The starting design was a 90-residue helical minibinder set against a carboxymuconolactone decarboxylase-like domain-containing protein from Pseudomonadota. All structures and binding effects described here were computed, not measured.

Target: MALIQLSDCGSSPFERLLGHAPKILEDWSRLESGFFQSSTFNPDFLEQVRRALAFNNQCQYCMAKAGPPDQNSGDNRLIEALRFANKFSISNLVDEKEIVRLKSYFSEAELVELIAFCSFISASQRVGAVLGLKEASVYIK

Starting design: GKISKDEAKREFVDHLAFVDENLLEDEDDEEVVDAFMDNLARQILMMLVWYKARNPDASDDDLEEVEEYMSRELERFRRRVYRRLRRRRR

Structure prediction before any mutation:
């Protein structure tokens, strides 16, 4: 159970947290759909990045539902995105050298979208974590 | 589907290797290394959350066994990384 009661608005537990503010939930959901409907990255690629962010942002709800990212991939672009997601989540600053490095794997348009996605997903995961959202079947402690 | 204790343990060890190879091997800033190590410690809980989600019937003893293993592996990993960091700074 989360630290606040879930609203009647929204389908998932996360959505029902945001559903206390239905207009915010609507716009939040549209932006999420925008990332996954964009042709810039394969949705499976974005899902792996989301898993890395969840693992680093201590979102128990997210971790229970999805698990860790696939870090054994032979796809160098995915490995570099996962490396970036870790630095984005754990270190306070992504410096100029990181951006220069990423430009050898991603176009500028791809990089802007990746960074925006990481920022958006991290915001979602922080809302869940701060409000104590957990999958009921996996409470530990 | 369900995962075994050995599979969960392997996943964490593989994660330590990923972090070392891709994030720490060339890192000379001890404050950055410290931040990654603190996060790895918290990630043990995340691994247990995942393991329990895949094994709803896992006992407290199962969870303790997995946690103890991951903690020992993290401690070995910490020692190796900080030893390497200290050698570079000498």
């Amino acid at each position: 159970m989360a630290l606040i009661q879930l609203s009647d608005c929204g389908s998932s537990p996360f959505e029902r947290l945001l559903g206390h503010a239905p207009k915010i939930l609507e716009d939040w959901s549209r932006l999420e759909s925008g990332f996954f409907q964009s042709s810039t990255f394969n949705p499976d690629f974005l899902e792996q990045v989301r898993r890395a962010l969840a693992f680093n942002n201590q979102c128990q709800y997210c971790m229970a539902k999805a698990g860790p990212p696939d870090q054994n991939s032979g796809d160098n672009r995915l490995i570099e995105a996962l490396r970036f997601a870790n630095k984005f989540s754990i270190s306070n600053l992504v410096d100029e050298k990181e951006i220069v490095r990423l430009k050898s794997y991603f176009s500028e348009a791809e990089l802007v979208e990746l960074i925006a996605f990481c920022s958006f997903i991290s915001a979602s995961q922080r809302v869940g974590a701060v409000l104590g959202l957990k999958e009921a079947s996996v409470y530990i402690k | 589907g369900k995962i075994s204790k050995d599979e969960a343990k392997r996943e964490f060890v593989d994660h330590l290797a990923f972090v070392d190879e891709n994030l720490l091997e060339d890192e000379d800033d001890e404050e950055v290394v410290d931040a990654f190590m603190d996060n790895l410690a918290r990630q043990i809980l995340m691994m247990l959350v995942w393991y329990k989600a895949r094994n709803p019937d896992a006992s407290d003893d199962d969870l303790e066994e997995v946690e103890e293993y991951m903690s020992r592996e993290l401690e070995r990993f910490r020692r190796r990384v900080y030893r390497r960091l200290r050698r570079r700074r000498r």

On binder helix 1, Phe18 lay against target Gln71, Ile79 and Leu82, and Leu23 against target Arg83, Asn86 and Lys87. On helix 2, Asn39 and Gln43 hydrogen-bonded to target Asn56, while Met46 sat among target Phe55, Gln58, Gln60 and Met63. This design was the first running best, and each variant made changes to the running best of its time.

## Variant 1

According to the prediction, Asn39Ser/Arg42Tyr/Leu45Tyr/Met46Leu bound worse than the running best. Both tyrosines, on helix 2, hydrogen-bonded to target Gln60, and Leu46 kept methionine's partners, but Ser39 lost the bond to target Asn56. Extra hydrogen bonds did not guarantee a gain, and the variant was dropped.

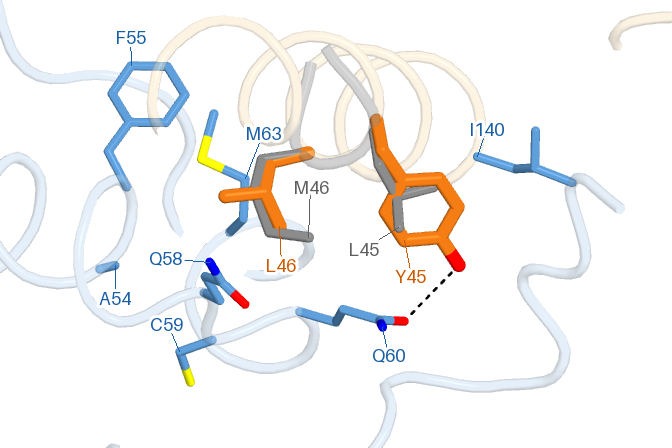
Met46Leu and Leu45Tyr near target Phe55, Gln60 and Ile140, with old side chains gray, new ones orange and target residues blue. Each close-up shows one of several predicted models, with close polar atoms joined by dashes; only those that persist from model to model count as bonds in the text.

## Variant 2

Our calculations indicated that Asn39His/Val49Trp/Arg54Ser strongly disfavored complex formation. His39 still bonded to target Asn56, but Trp49 lost valine's contacts with target Ala64 and Ile140, and Ser54 no longer grazed target Ala66. Tryptophan may have been too bulky for this stretch of helix 2.

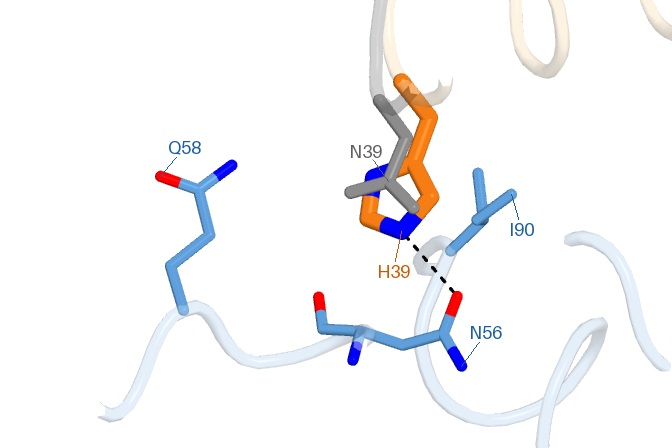
Asn39His beside target Asn56, Gln58 and Ile90.

## Variant 3

With the running best as the baseline, His15Thr/Asn39Leu/Met46Asp sharply lowered predicted affinity. Thr15 kept histidine's contacts, and Leu39 touched target Asn56 without a hydrogen bond. Asp46 lost target Gln58 and Gln60 and placed a charge against target Phe55 and Met63, probably a costly mismatch with those nonpolar side chains.

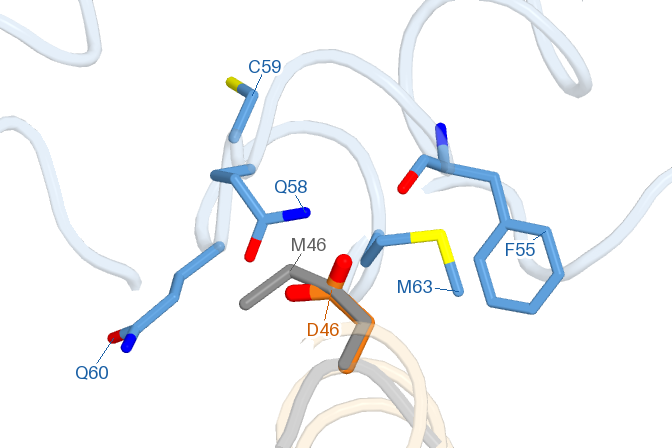
Met46Asp among target Phe55, Gln58, Gln60 and Met63.

## Variant 4

In the Met47Leu/Ala53Ser variant, the modelled interaction was essentially preserved. On helix 2, Leu47 kept target Phe55 and added Pro68, while the Ser53 hydroxyl bonded to the backbone of target Ala64. That bond may only have replaced one to water. Neither change was kept.

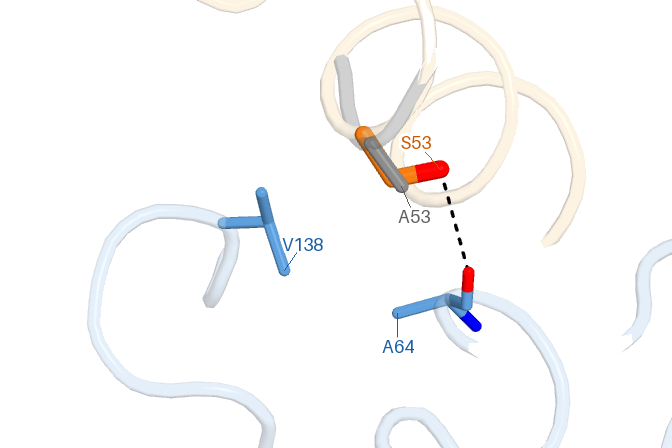
Ala53Ser beside target Ala64 and Val138.

## Variant 5

In our computational screen, Asp14Tyr/Phe18Gln/Val49Leu/Ala53Met was predicted to weaken binding greatly. The binder could not be placed reliably, so contacts offered no explanation. The changes had removed the ring beside target Ile79 and Leu82 and enlarged the side chains facing target Ala64.

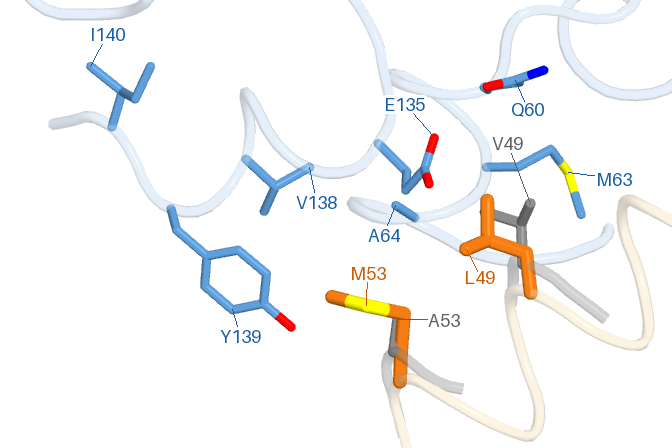
Val49Leu and Ala53Met with target Gln60, Ala64, Val138 and Ile140.

## Variant 6

Arg42Lys/Gln43Asn, within the binding region of helix 2, was predicted to favor binding. Lys42 stayed against target Gln58, and the shorter Asn43 kept the hydrogen bonds to target Asn56 and the Phe55 backbone. Elsewhere, binder Asp14 gained a bond to target Asn72. Smaller side chains of similar chemistry perhaps let the binder settle better. This became the running best.

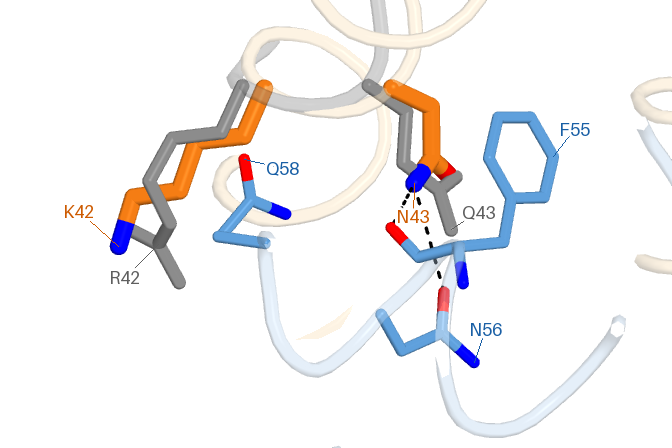
Gln43Asn and Arg42Lys beside target Phe55, Asn56 and Gln58.

## Variant 7

According to the prediction, Leu23Val/Leu48Glu bound about as well as the running best. Val23 kept only target Lys87, and position 48 lost its faint contact with target Ile140. Binder Phe36 reached target Asn86 and Lys87, possibly compensating. The running best stood.

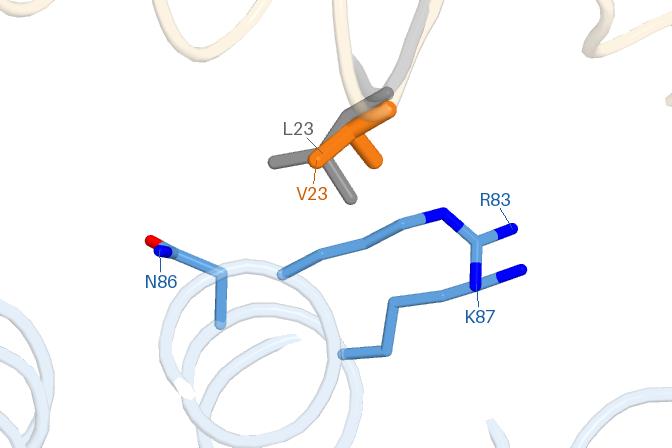
Leu23Val near target Arg83, Asn86 and Lys87.

## Variant 8

Our calculations indicated that Asn43Arg/Leu45Met/Met47Phe/Ala53Ser strongly disfavored complex formation. Arg43 reached target Asn86 but gave up the bond to the target Phe55 backbone, while binder Asn39 lost target Asn56 and Phe47 lost target Pro68. The larger side chains may have crowded the middle of the interface.

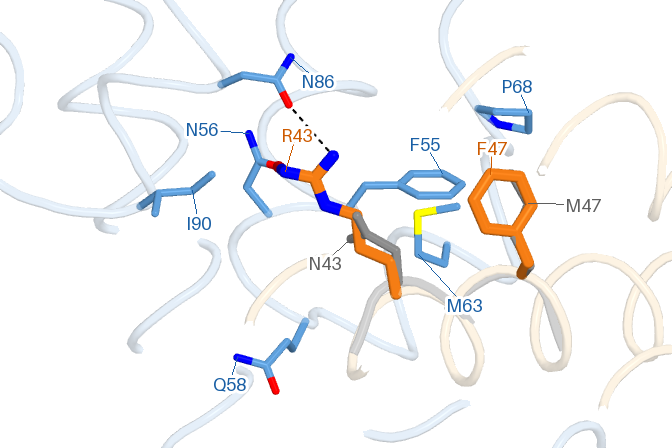
Asn43Arg and Met47Phe with target Phe55, Asn56, Pro68 and Asn86.

## Variant 9

Relative to the running best, Phe18Asn/Asn39Ile/Lys42Gln/Glu67Trp greatly lowered computed affinity. Asn18 lost target Ile79 and Leu82, and neighboring binder Asp14 and His15 lost their hydrogen bonds. Gln42 bonded to target Gln58, but removing the aromatic ring had probably loosened helix 1.

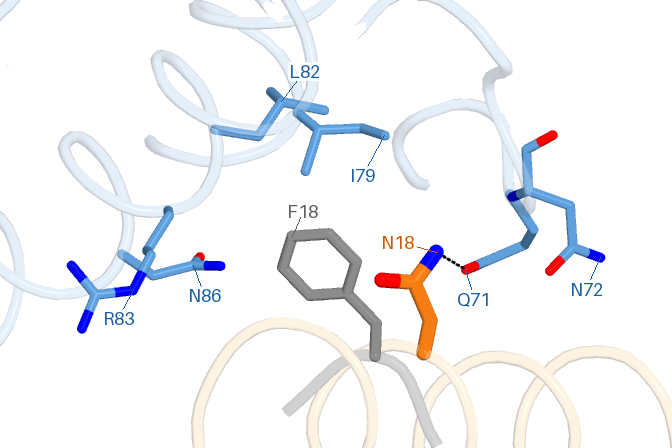
Phe18Asn near target Gln71, Asn72, Ile79 and Leu82.

## Variant 10

In the Phe18Trp/Leu48Glu/Leu63His variant, the predicted interaction stayed about the same. Trp18 covered target Gln71, Ile79 and Leu82 as phenylalanine had, suggesting that either ring suited this patch. Glu48 and His63 made no lasting target contact. Nothing was carried forward.

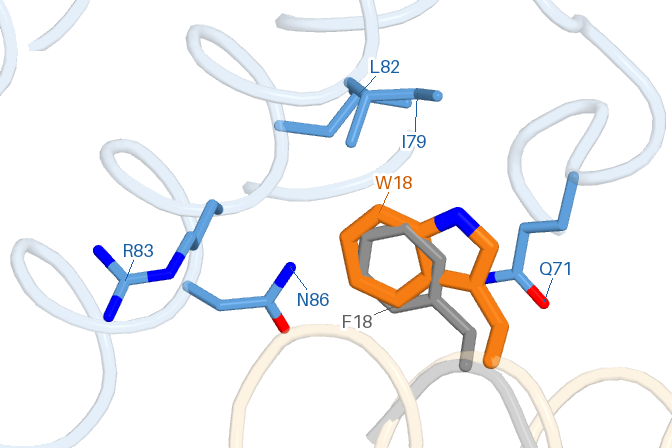
Phe18Trp beside target Gln71, Ile79 and Leu82.

## Variant 11

In our screen, Glu11Ala/Asn39Thr/Met70Leu was predicted to strengthen binding. Ala11 let go of target Pro68, Thr39 rested against target Asn56 and Ile90 without asparagine's hydrogen bond, and Leu70 on helix 3 lay outside the interface. The contacts did not explain the gain, but all three changes entered the running best.

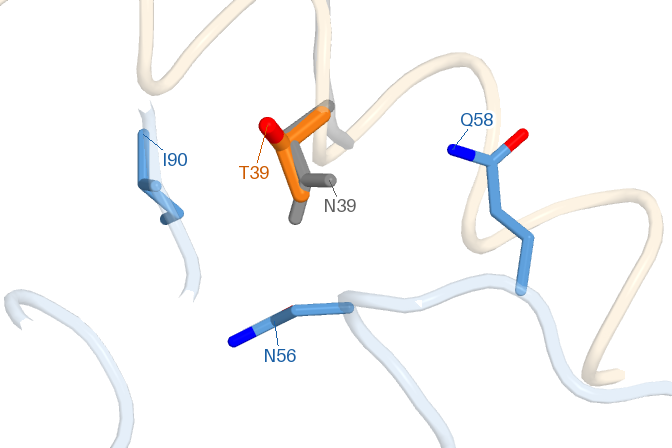
Asn39Thr with target Asn56, Gln58 and Ile90.

## Variant 12

Phe18Asn/Asn22Ser/Leu23Met, along the binding face of helix 1, strongly disfavored binding in the model. Ser22 kept the backbone bond to target Arg83, but Asn18 and Met23 both lost that residue. Asn18 bonded to target Gln71 and left target Leu82, apparently a poor exchange for aromatic packing.

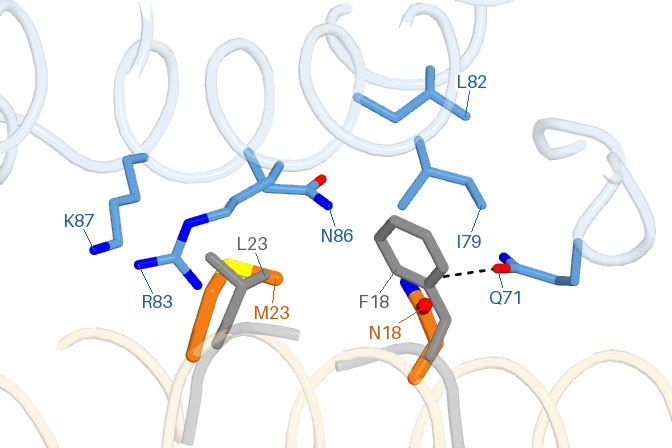
Phe18Asn and Leu23Met near target Gln71, Leu82, Arg83 and Lys87.

## Variant 13

According to the prediction, Met47Ile/Glu75Arg bound much like the running best. Ile47, also hydrophobic, kept methionine's contacts with target Phe55 and Pro68, and Arg75 on helix 3 stayed clear of the target. The variant was set aside.

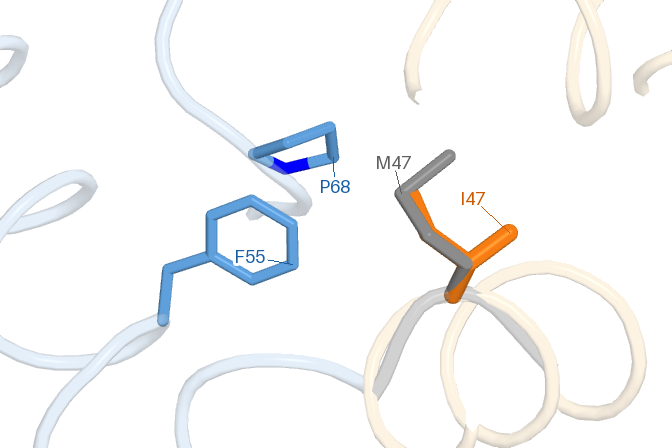
Met47Ile beside target Phe55 and Pro68.

## Variant 14

Our calculations indicated that Phe18Asn/Asn43Gly/Leu48Phe/Glu67Asp heavily disfavored complex formation. Asn18 retained only target Gln71, and Gly43 lost the bonds to target Phe55 and Asn56. Glycine also tends to destabilize helices, so both binding helices probably suffered.

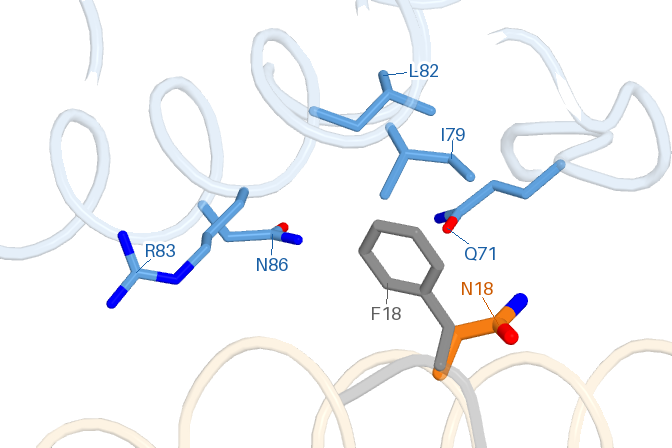
Phe18Asn with target Gln71, Leu82 and Arg83.

## Variant 15

Against the running best, Leu23Asn/Glu31Ala/Met47Ile/Glu67Arg raised predicted affinity. Asn23 replaced leucine's packing with hydrogen bonds to target Asn86 and the Arg83 backbone, a plausible match for this polar surface. Ile47 kept target Phe55, Arg67 brushed target Ile140 and Lys141, and Ala31 made no contact. Binder Asn43 lost its bond to target Asn56. No change could be credited alone, and all were carried forward.

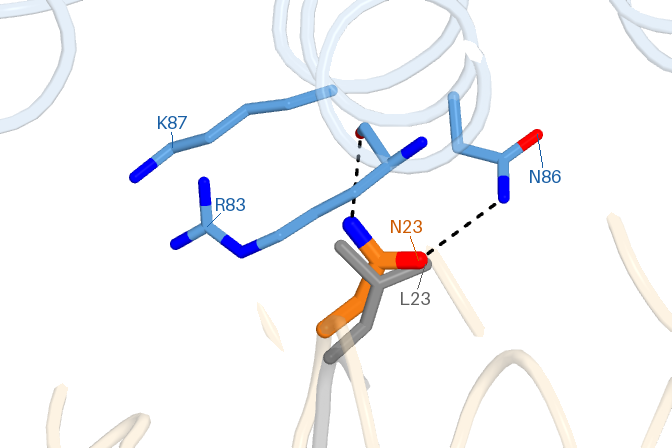
Leu23Asn beside target Arg83, Asn86 and Lys87.

## Variant 16

In the Asp14Phe/Phe18Lys/Phe36Met/Asn43Gln variant, the computed interaction was greatly weakened. Phe14 could not keep the hydrogen bond to target Asn72, and charged Lys18 lost target Ile79, Leu82 and Arg83. Met36 added target Lys87 and Gln43 regained the bond to target Asn56, but the helix 1 losses likely outweighed these gains.

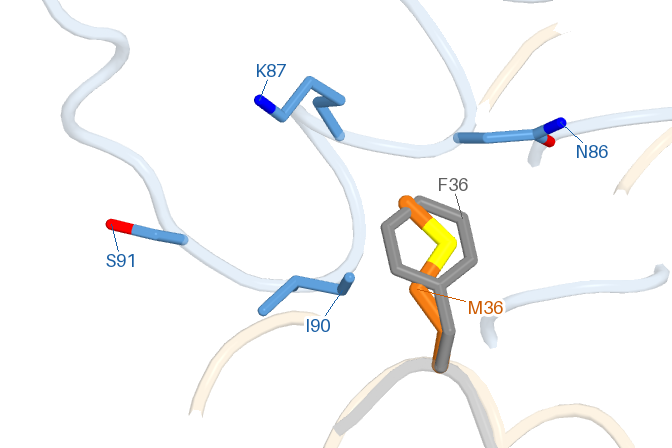
Phe36Met near target Asn86, Lys87 and Ile90.

## Variant 17

In our screen, Asp28Thr/Phe36Tyr/Arg67Glu/Leu85Ala was predicted to leave binding about unchanged. Tyr36 on helix 2 lost target Asn86 but kept a ring against target Ile90, which perhaps sufficed. The other new side chains did not engage the target, and the variant was not adopted.

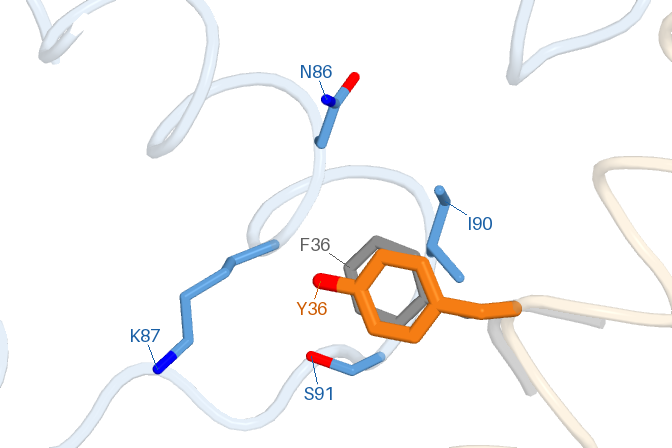
Phe36Tyr with target Asn86, Lys87 and Ile90.

## What the predictions favored

Variant 15 was the overall best, with a confidently modelled interface and far better predicted binding than the start. It combined Arg42Lys/Gln43Asn, Glu11Ala/Asn39Thr/Met70Leu and Leu23Asn/Glu31Ala/Met47Ile/Glu67Arg.

Final design: GKISKDEAKRAFVDHLAFVDENNLEDEDDEAVVDAFMDTLAKNILMILVWYKARNPDASDDDLEEVREYLSRELERFRRRVYRRLRRRRR

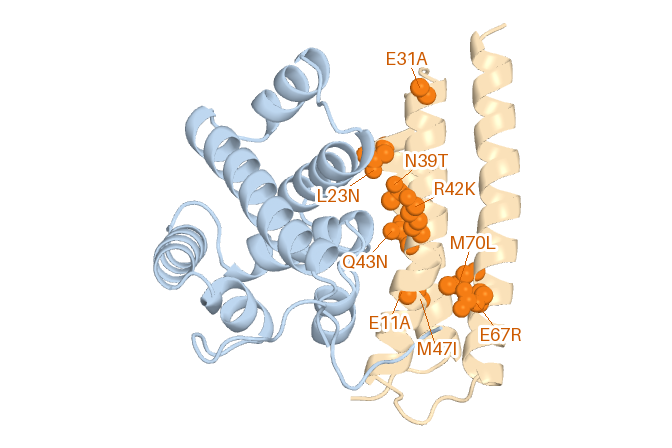
The final complex, with the target pale blue, the binder pale orange and side chains that differ from the start as orange spheres.

Because changes always came in groups, preferences at single positions remained inferences. On binder helix 1, the predictions favored an aromatic ring at 18, phenylalanine or tryptophan, over target Ile79 and Leu82. In the best design, polar partners flanked it: Asp14 for target Asn72, and Asn23 for target Arg83 and Asn86.

On helix 2, they favored nonpolar Met46 and isoleucine, leucine or methionine at 47 around target Phe55, with compact Asn43 bonding to that residue's backbone and Lys42 beside target Gln58. Threonine at 39 and a ring at 36 suited target Ile90, while small Val49 and Ala53 suited target Ala64.

The predictions argued against a polar or charged replacement for the ring at 18, aspartate at 46, arginine or glycine at 43, and added bulk at 49. New hydrogen bonds generally failed to make up for lost hydrophobic packing.